Mutations in a minibinder against an Acinetobacter DUF4123 protein

An arginine stands out on a helix of the target, a DUF4123 domain-containing protein from Acinetobacter, offering both a positive charge and a long side chain to pack against. The site also includes hydrophobic patches, exposed backbone and an acidic loop. The starting binder has 87 residues. All structures and outcomes here are computed, and none has been confirmed by experiment.

Target sequence: MDILQLSKKISGEESKCNFFLLIDAAKNYTYMRHWLTLNYDRNIKYIGNLFDGTVDDSTPLEFSPLLLNLNKLNNQKFINELVIEENLGMFSILKTNLSNQELIKHFQPFLQAELPSGELALFRFYDPSVIKSLNRLLDKKNLDILLEPIDGWWYQEVSGDFKLLERI

Starting binder sequence: MKDKYTEIEFDSYEDIREFIEEIFGEDMLKDLESLREFAKHSGSAIPALSVMLKEEEDTFYHVIFTPDGEKARVFISPKLSDWKFRA

The predicted pose of the binder on its target:
């Protein structure tokens, strides 16, 4: 599914579902720094940060996993500005009944992974190349917990195509 | 499976870069560089982790940088990770 088809789905839906653009900003931090300088303050209500209130909340925004509420923006402007040829493979789209804050809180426990050694690491599950593998990487218990409130999760490949993360 | 992972330590970015290029080719080097730059700017005191899948072998390479981005480790597991989350 390309971004245009997905945008039409978002625009045409009358459901109570929310749609979010999840941005692995670090993959093009120079572009994201510029974009955020122009757009963050005037759109602060609709740009969430998965690191908020965590040990990582001092991470610069252009290196942080950002969550853009597509319902509240209700236009193609930000999709057209962000989802460009220079930024392929940085994005995923989430369909959920959760609010922005509820979704952030849902994801935050997954940011800390315990390695087999017992060591803690910051797990970049929001990276589209990692999202692609979540159904093989995570055991069933953790995958079920992660996906429980998520009605759909489309990750962008480097081709620009959005593909649905298959459950199971 | 008796052994669930192999661990390799890298004392420099150049060494892990050569390792990743040998296994995945040049295509994965941009992601490796992005992970390293993230680690250098992350606000946390814990290492940054990403995962690279070698699809032909169904093998996961769990790549970890120290917060300064100068040292790295790779944990290699054949199909499934047995790591845990605080979910």
């Amino acid at each position: 599914m390309d971004i245009l088809q997905l945008s039409k789905k978002i625009s045409g839906e009358e459901s109570k579902c929310n749609f979010f653009l999840l941005i692995d900003a670090a993959k093009n931090y120079t572009y994201m720094r510029h974009w955020l300088t122009l757009n963050y303050d005037r759109n602060i209500k609709y740009i969430g940060n998965l690191f908020d209130g965590t040990v990582d909340d001092s991470t610069p925004l252009e290196f942080s996993p950002l969550l853009l509420n597509l319902n509240k923006l209700n236009n193609q402007k930000f999709i057209n500005e962000l989802v460009i040829e220079e930024n392929l493979g940085m994005f995923s789209i989430l369909k959920t009944n959760l609010s922005n804050q509820e979704l952030i809180k849902h994801f935050q426990p997954f940011l800390q992974a315990e390695l087999p050694s017992g060591e803690l690491a910051l797990f970049r599950f929001y990276d589209p190349s990692v999202i692609k593998s979540l159904n093989r990487l995570l055991d069933k218990k953790n995958l079920d917990i992660l996906l429980e409130p998520i009605d759909g999760w489309w990750y962008q490949e480097v081709s620009g195509d959005f593909k649905l993360l298959e459950r199971i | 499976m008796k052994d669930k992972y192999t661990e390799i330590e890298f004392d420099s970015y150049e060494d892990i870069r050569e390792f990743i290029e040998e296994i995945f080719g040049e295509d994965m080097l941009k992601d490796l560089e992005s992970l390293r730059e993230f680690a250098k700017h992350s606000g946390s005191a814990i290492p940054a982790l990403s995962v690279m899948l070698k699809e032909e072998e169904d093998t996961f390479y769990h790549v970890i940088f120290t917060p300064d981005g100068e040292k790295a480790r790779v944990f290699i597991s054949p199909k499934l990770s047995d790591w845990k989350f605080r979910a």

Each design mutates the binder and is compared with the best design so far, from which it is made.

1. What does A87M do at the binder's C-terminus? Prediction: It is computed to be neutral and is not kept. Alanine only grazes target Pro109, while methionine reaches target Phe110 and Ile145. Losses elsewhere, including a backbone hydrogen bond from binder Ser44 to target Asp56, may offset that packing.

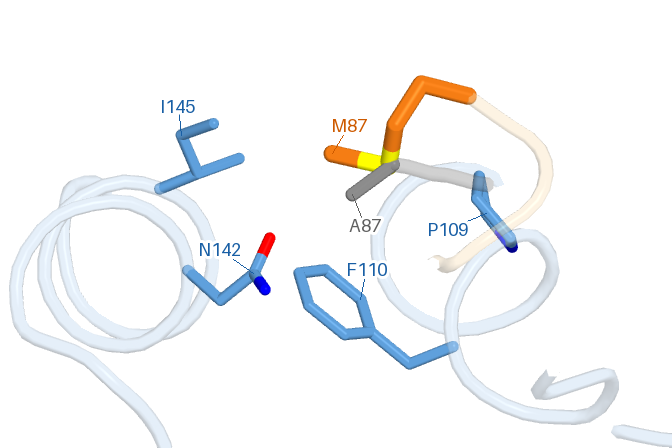
A87M, with the old side chain gray, the new one orange, and target Pro109, Phe110, Asn142 and Ile145 blue. Throughout, dashed lines are the polar contacts of just the one model drawn; the text follows the consensus of the predictions, so the two can differ.

2. Does Y5L, in the N-terminal loop, matter? Prediction: Modelled binding is about the same, and tyrosine stays. Either side chain rests on target Pro116, suggesting that this contact needs no aromatic ring.

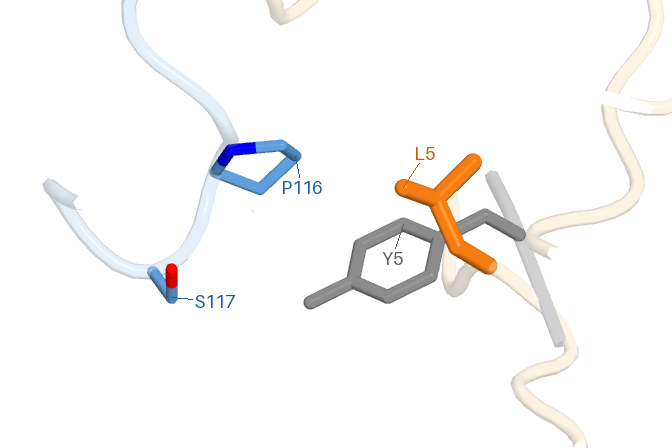
Y5L beside target Pro116 and Ser117.

3. How do H41F in helix 2 and L49V in strand 2 fare together? Prediction: The pair is computed to be neutral and is dropped. Phenylalanine takes over histidine's packing against target Phe63. The shorter valine retains target Ala121 and the backbone bond to Leu122, but loses target Phe123 and the backbone bond to Arg124.

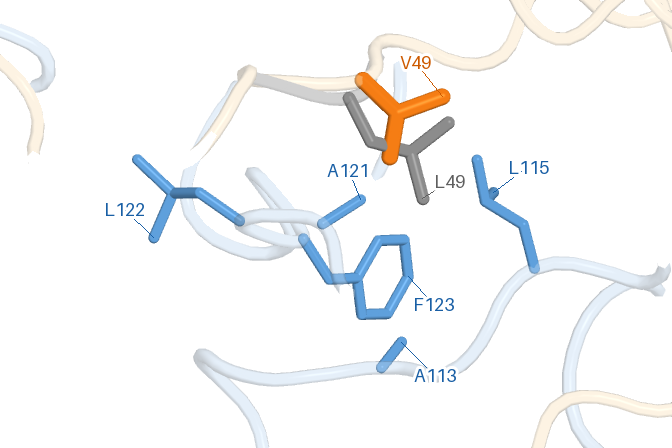
L49V with target Ala121, Leu122 and Phe123.

4. What follows from R86K in the C-terminal loop? Prediction: Binding is expected to hold steady, so arginine remains. It only brushes target Pro109 and Gln112, whereas lysine pairs backbones with target Gln112 and packs against it and Leu120. The contacts do not explain why this brings no gain.

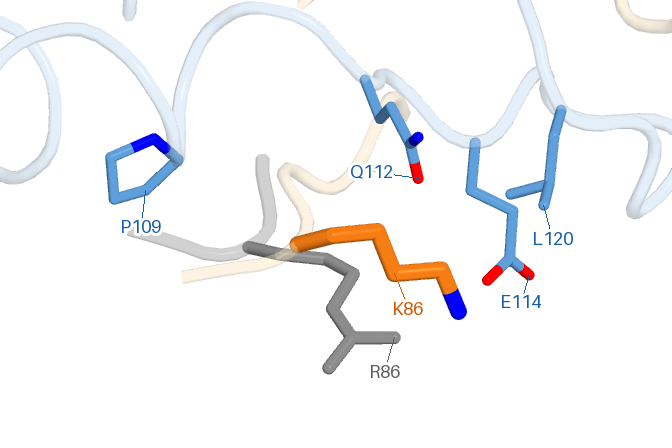
R86K near target Pro109, Gln112, Glu114 and Leu120.

5. What is the effect of S42K, just after helix 2? Prediction: It is predicted to improve binding and is carried forward. Serine's hydrogen bond to target Asp56 becomes a salt bridge, and lysine also lies against target Leu122. A positive tip on a long carbon chain probably suits this meeting of acidic and hydrophobic surfaces.

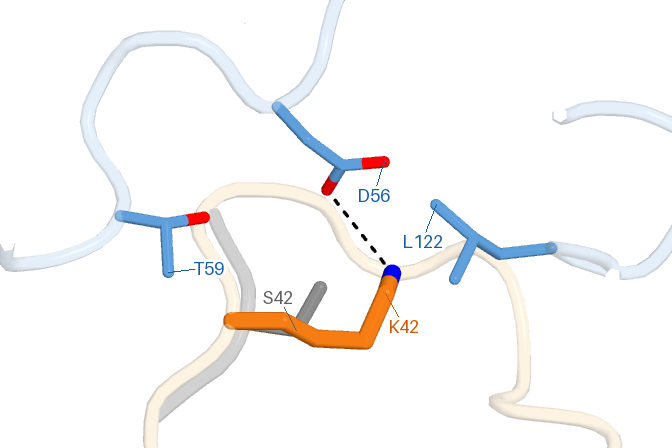
S42K with target Asp56, Thr59 and Leu122.

6. What happens with F60E in strand 3 and K84L in the C-terminal loop? Prediction: Computed binding hardly moves, and neither is kept. Glutamate loses phenylalanine's contact with target Ser133, still packs against target Arg136 and Leu137, and adds a salt bridge to that arginine. Leucine preserves the backbone bond to target Glu114 but shifts its packing to Ala113. Gains and losses may cancel.

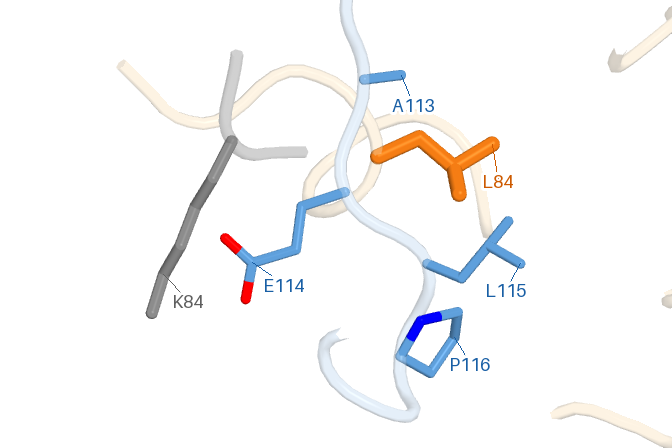
K84L near target Ala113 and Glu114, with the old binder laid onto the new pose.

7. How does F38Y in helix 2 fare? Prediction: It is computed to be unfavorable, so phenylalanine stays. The original ring sits among target Ala26, Phe51, Phe63, Leu122 and Arg124, and tyrosine keeps all but Leu122. Its hydroxyl may be hard to accommodate in this largely nonpolar pocket.

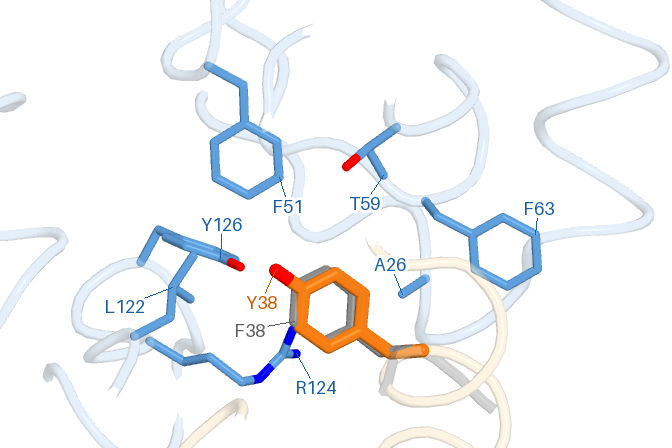
F38Y among target Ala26, Phe51, Phe63, Leu122 and Arg124.

8. What comes of V51S in strand 2 with L80K in the C-terminal loop? Prediction: The pair is computed to be favorable, and both join the best design so far. Serine, like valine, touches target Leu137. Binder residue 80 leaves target Pro116 to pack against Leu137 and Leu138 and hydrogen-bond with the backbone of target Asn135 and Leu138. Lysine plausibly suits the free carbonyls at this helix end, although neither mutation is tested alone.

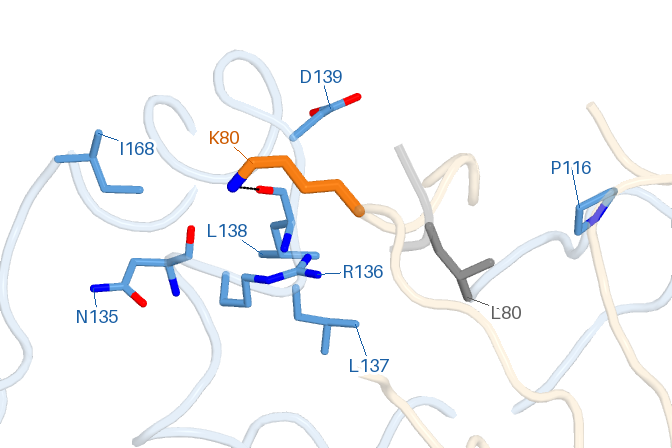
L80K with target Pro116, Asn135, Leu137 and Leu138.

9. Does H41N in helix 2 change anything? Prediction: It is computed to be neutral, and histidine is retained. Asparagine meets target Phe63 just as histidine and phenylalanine do, so the position appears tolerant.

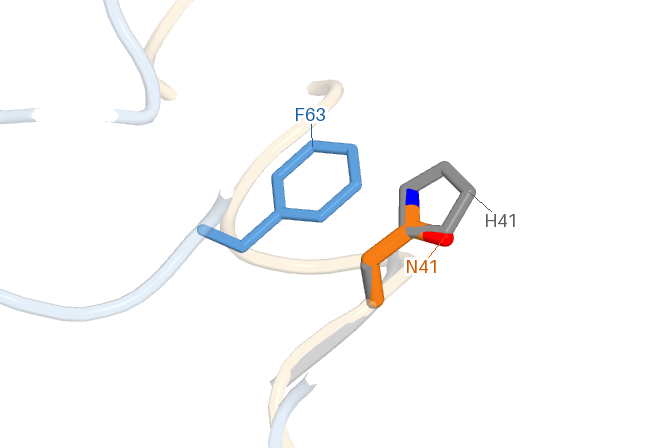
H41N beside target Phe63.

10. What do L35A in helix 2 and P47L, in the loop before strand 2, produce? Prediction: They are predicted to impair binding greatly and are discarded. Alanine gives up a glancing contact with target Arg124. Binder Leu47 keeps proline's backbone bond to target Leu122 and adds contacts with Glu119, Leu120 and Ala121, yet binder Leu49 loses its backbone bond to target Arg124. Losing proline's rigidity or Leu35's bulk could unsettle the binder, but the two effects cannot be separated.

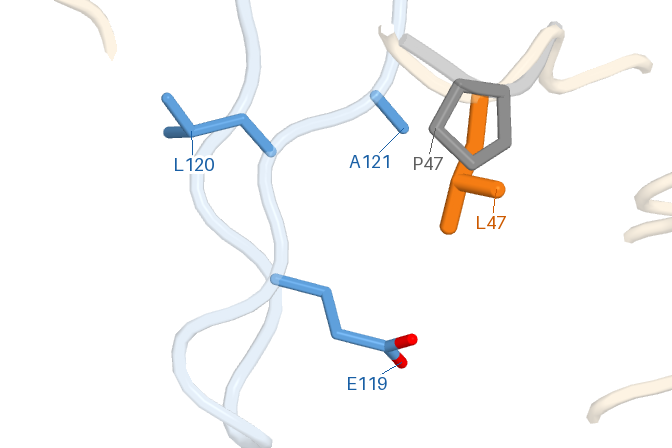
P47L alongside target Glu119, Leu120 and Ala121.

11. What about M28L in helix 2? Prediction: Expected binding is essentially unchanged, and methionine stays. Neither residue makes lasting contact with the target, which probably explains the result.

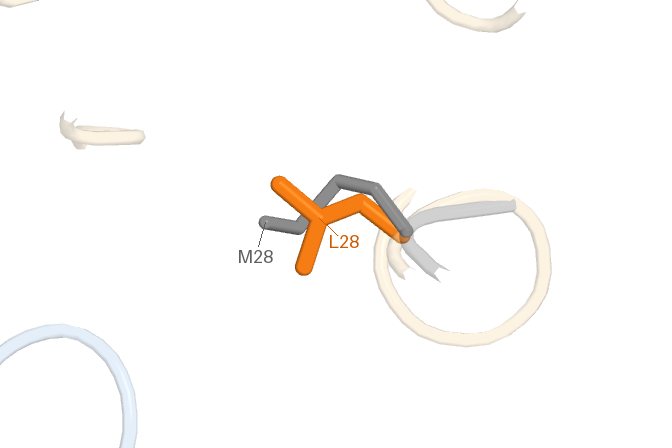
M28L, with no target residue close enough to be drawn.

12. Does S34A in helix 2 make a difference? Prediction: It is computed to be neutral and is not adopted. Both small side chains lie against target Lys27, so the hydroxyl seems dispensable.

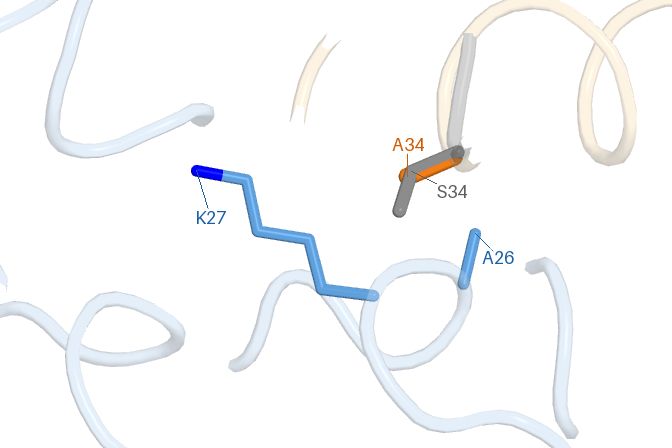
S34A next to target Ala26 and Lys27.

13. How does the design respond to L53E in strand 2? Prediction: Modelled binding stays level, and leucine remains. Glutamate keeps the packing against target Ser133, hydrogen-bonds to it and forms a salt bridge with target Arg136. Binder Asp58 loses its own bridge to that arginine, so the acidic residues may simply be trading a partner.

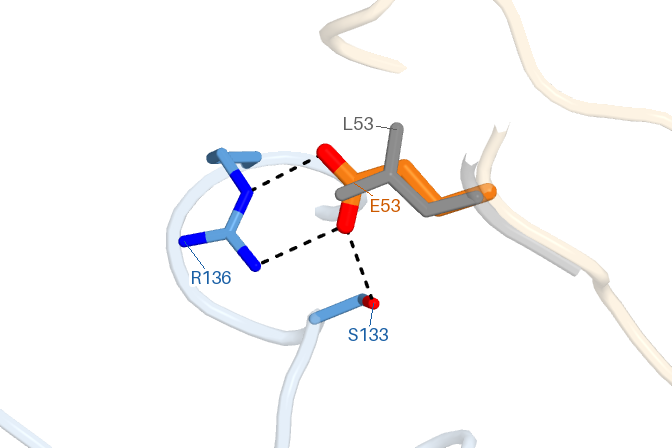
L53E with target Ser133 and Arg136.

14. What results from L49R in strand 2 and F75Y in strand 4? Prediction: The combination is predicted to impair binding and is dropped. Arginine preserves leucine's backbone bonds and its contact with target Phe123 but loses Ala121. Tyrosine reaches target Leu115 and Pro116, where phenylalanine has no stable contact. A charge in hydrophobic surroundings is a likely cost, though the arginine is not tested separately.

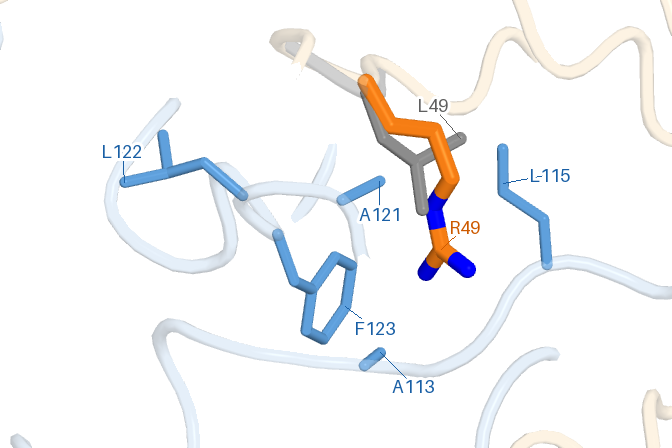
L49R among target Leu115, Ala121, Leu122 and Phe123.

15. What does S50T do in strand 2? Prediction: It is computed to make little difference, so serine stays. Both residues only skim target Asp127 and Val130, and the added methyl group apparently finds little to grip.

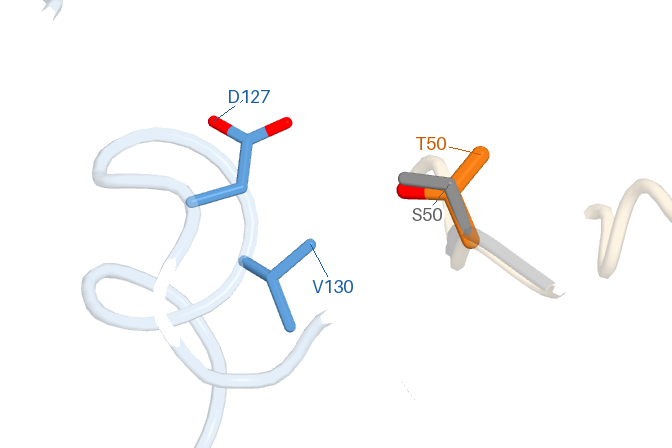
S50T near target Asp127 and Val130.

16. How does F75L in strand 4 compare? Prediction: Binding is predicted to be similar, and the mutation is not kept. Leucine makes marginal contact with target Leu115 and phenylalanine makes none that persists, suggesting a peripheral position.

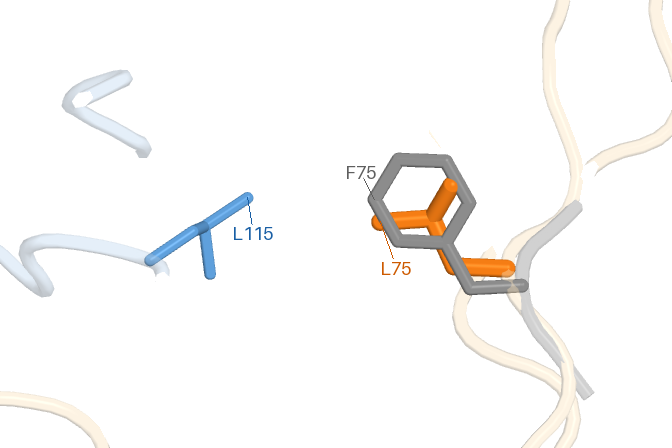
F75L beside target Leu115.

17. What is the outcome of S51F in strand 2 with S81L in the C-terminal loop? Prediction: The pair is computed to be strongly unfavorable, and both serines stay. Phenylalanine extends the packing from target Leu137 to Val130 and Ser133. Leucine forfeits serine's hydrogen bonds to the backbone of target Leu137 and rests on Pro116 instead, while binder Asp58 and Pro78 lose backbone bonds to target Arg136. Crowding by the ring, the lost bonds or both may be responsible.

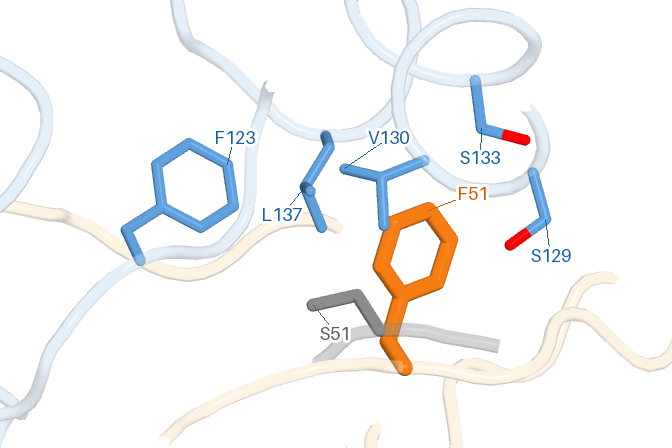
S51F among target Val130, Ser133 and Leu137.

The best design overall is design 8, which carries S42K, V51S and L80K and is predicted to bind far better than the starting binder.

Final binder sequence: MKDKYTEIEFDSYEDIREFIEEIFGEDMLKDLESLREFAKHKGSAIPALSSMLKEEEDTFYHVIFTPDGEKARVFISPKKSDWKFRA

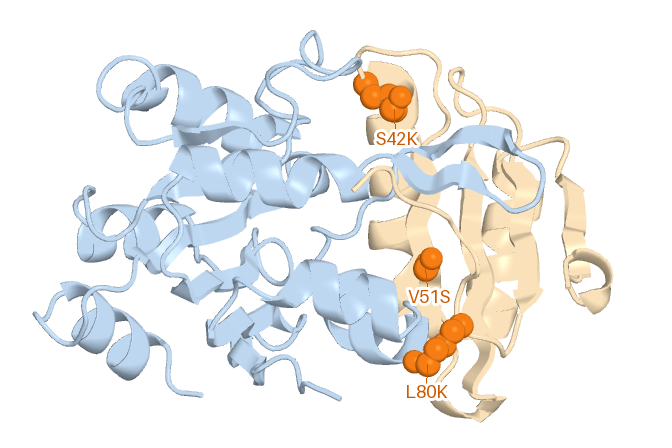
The final complex, with the target pale blue, the binder pale orange and side chains that differ from the start as orange spheres.

What does this target want from a binder? The predictions favor phenylalanine at binder position 38, in the pocket around target Phe51 and Phe63, and lysine at 42, opposite target Asp56. They favor keeping binder Pro47 and a nonpolar residue at 49, where the backbone pairs with target Leu122 and Arg124. Around target Arg136 and Leu137, the preferred combination is a small residue at binder position 51, lysine at 80 and serine at 81. Binder Trp83 and Phe85 cover the hydrophobic patch around target Phe123, although no mutation tests them.

The predictions argue against a hydroxyl on the ring at binder position 38. With less certainty, because these mutations come in pairs, they also argue against shrinking Leu35, replacing Pro47, charging position 49 and placing bulky hydrophobic residues at 51 and 81.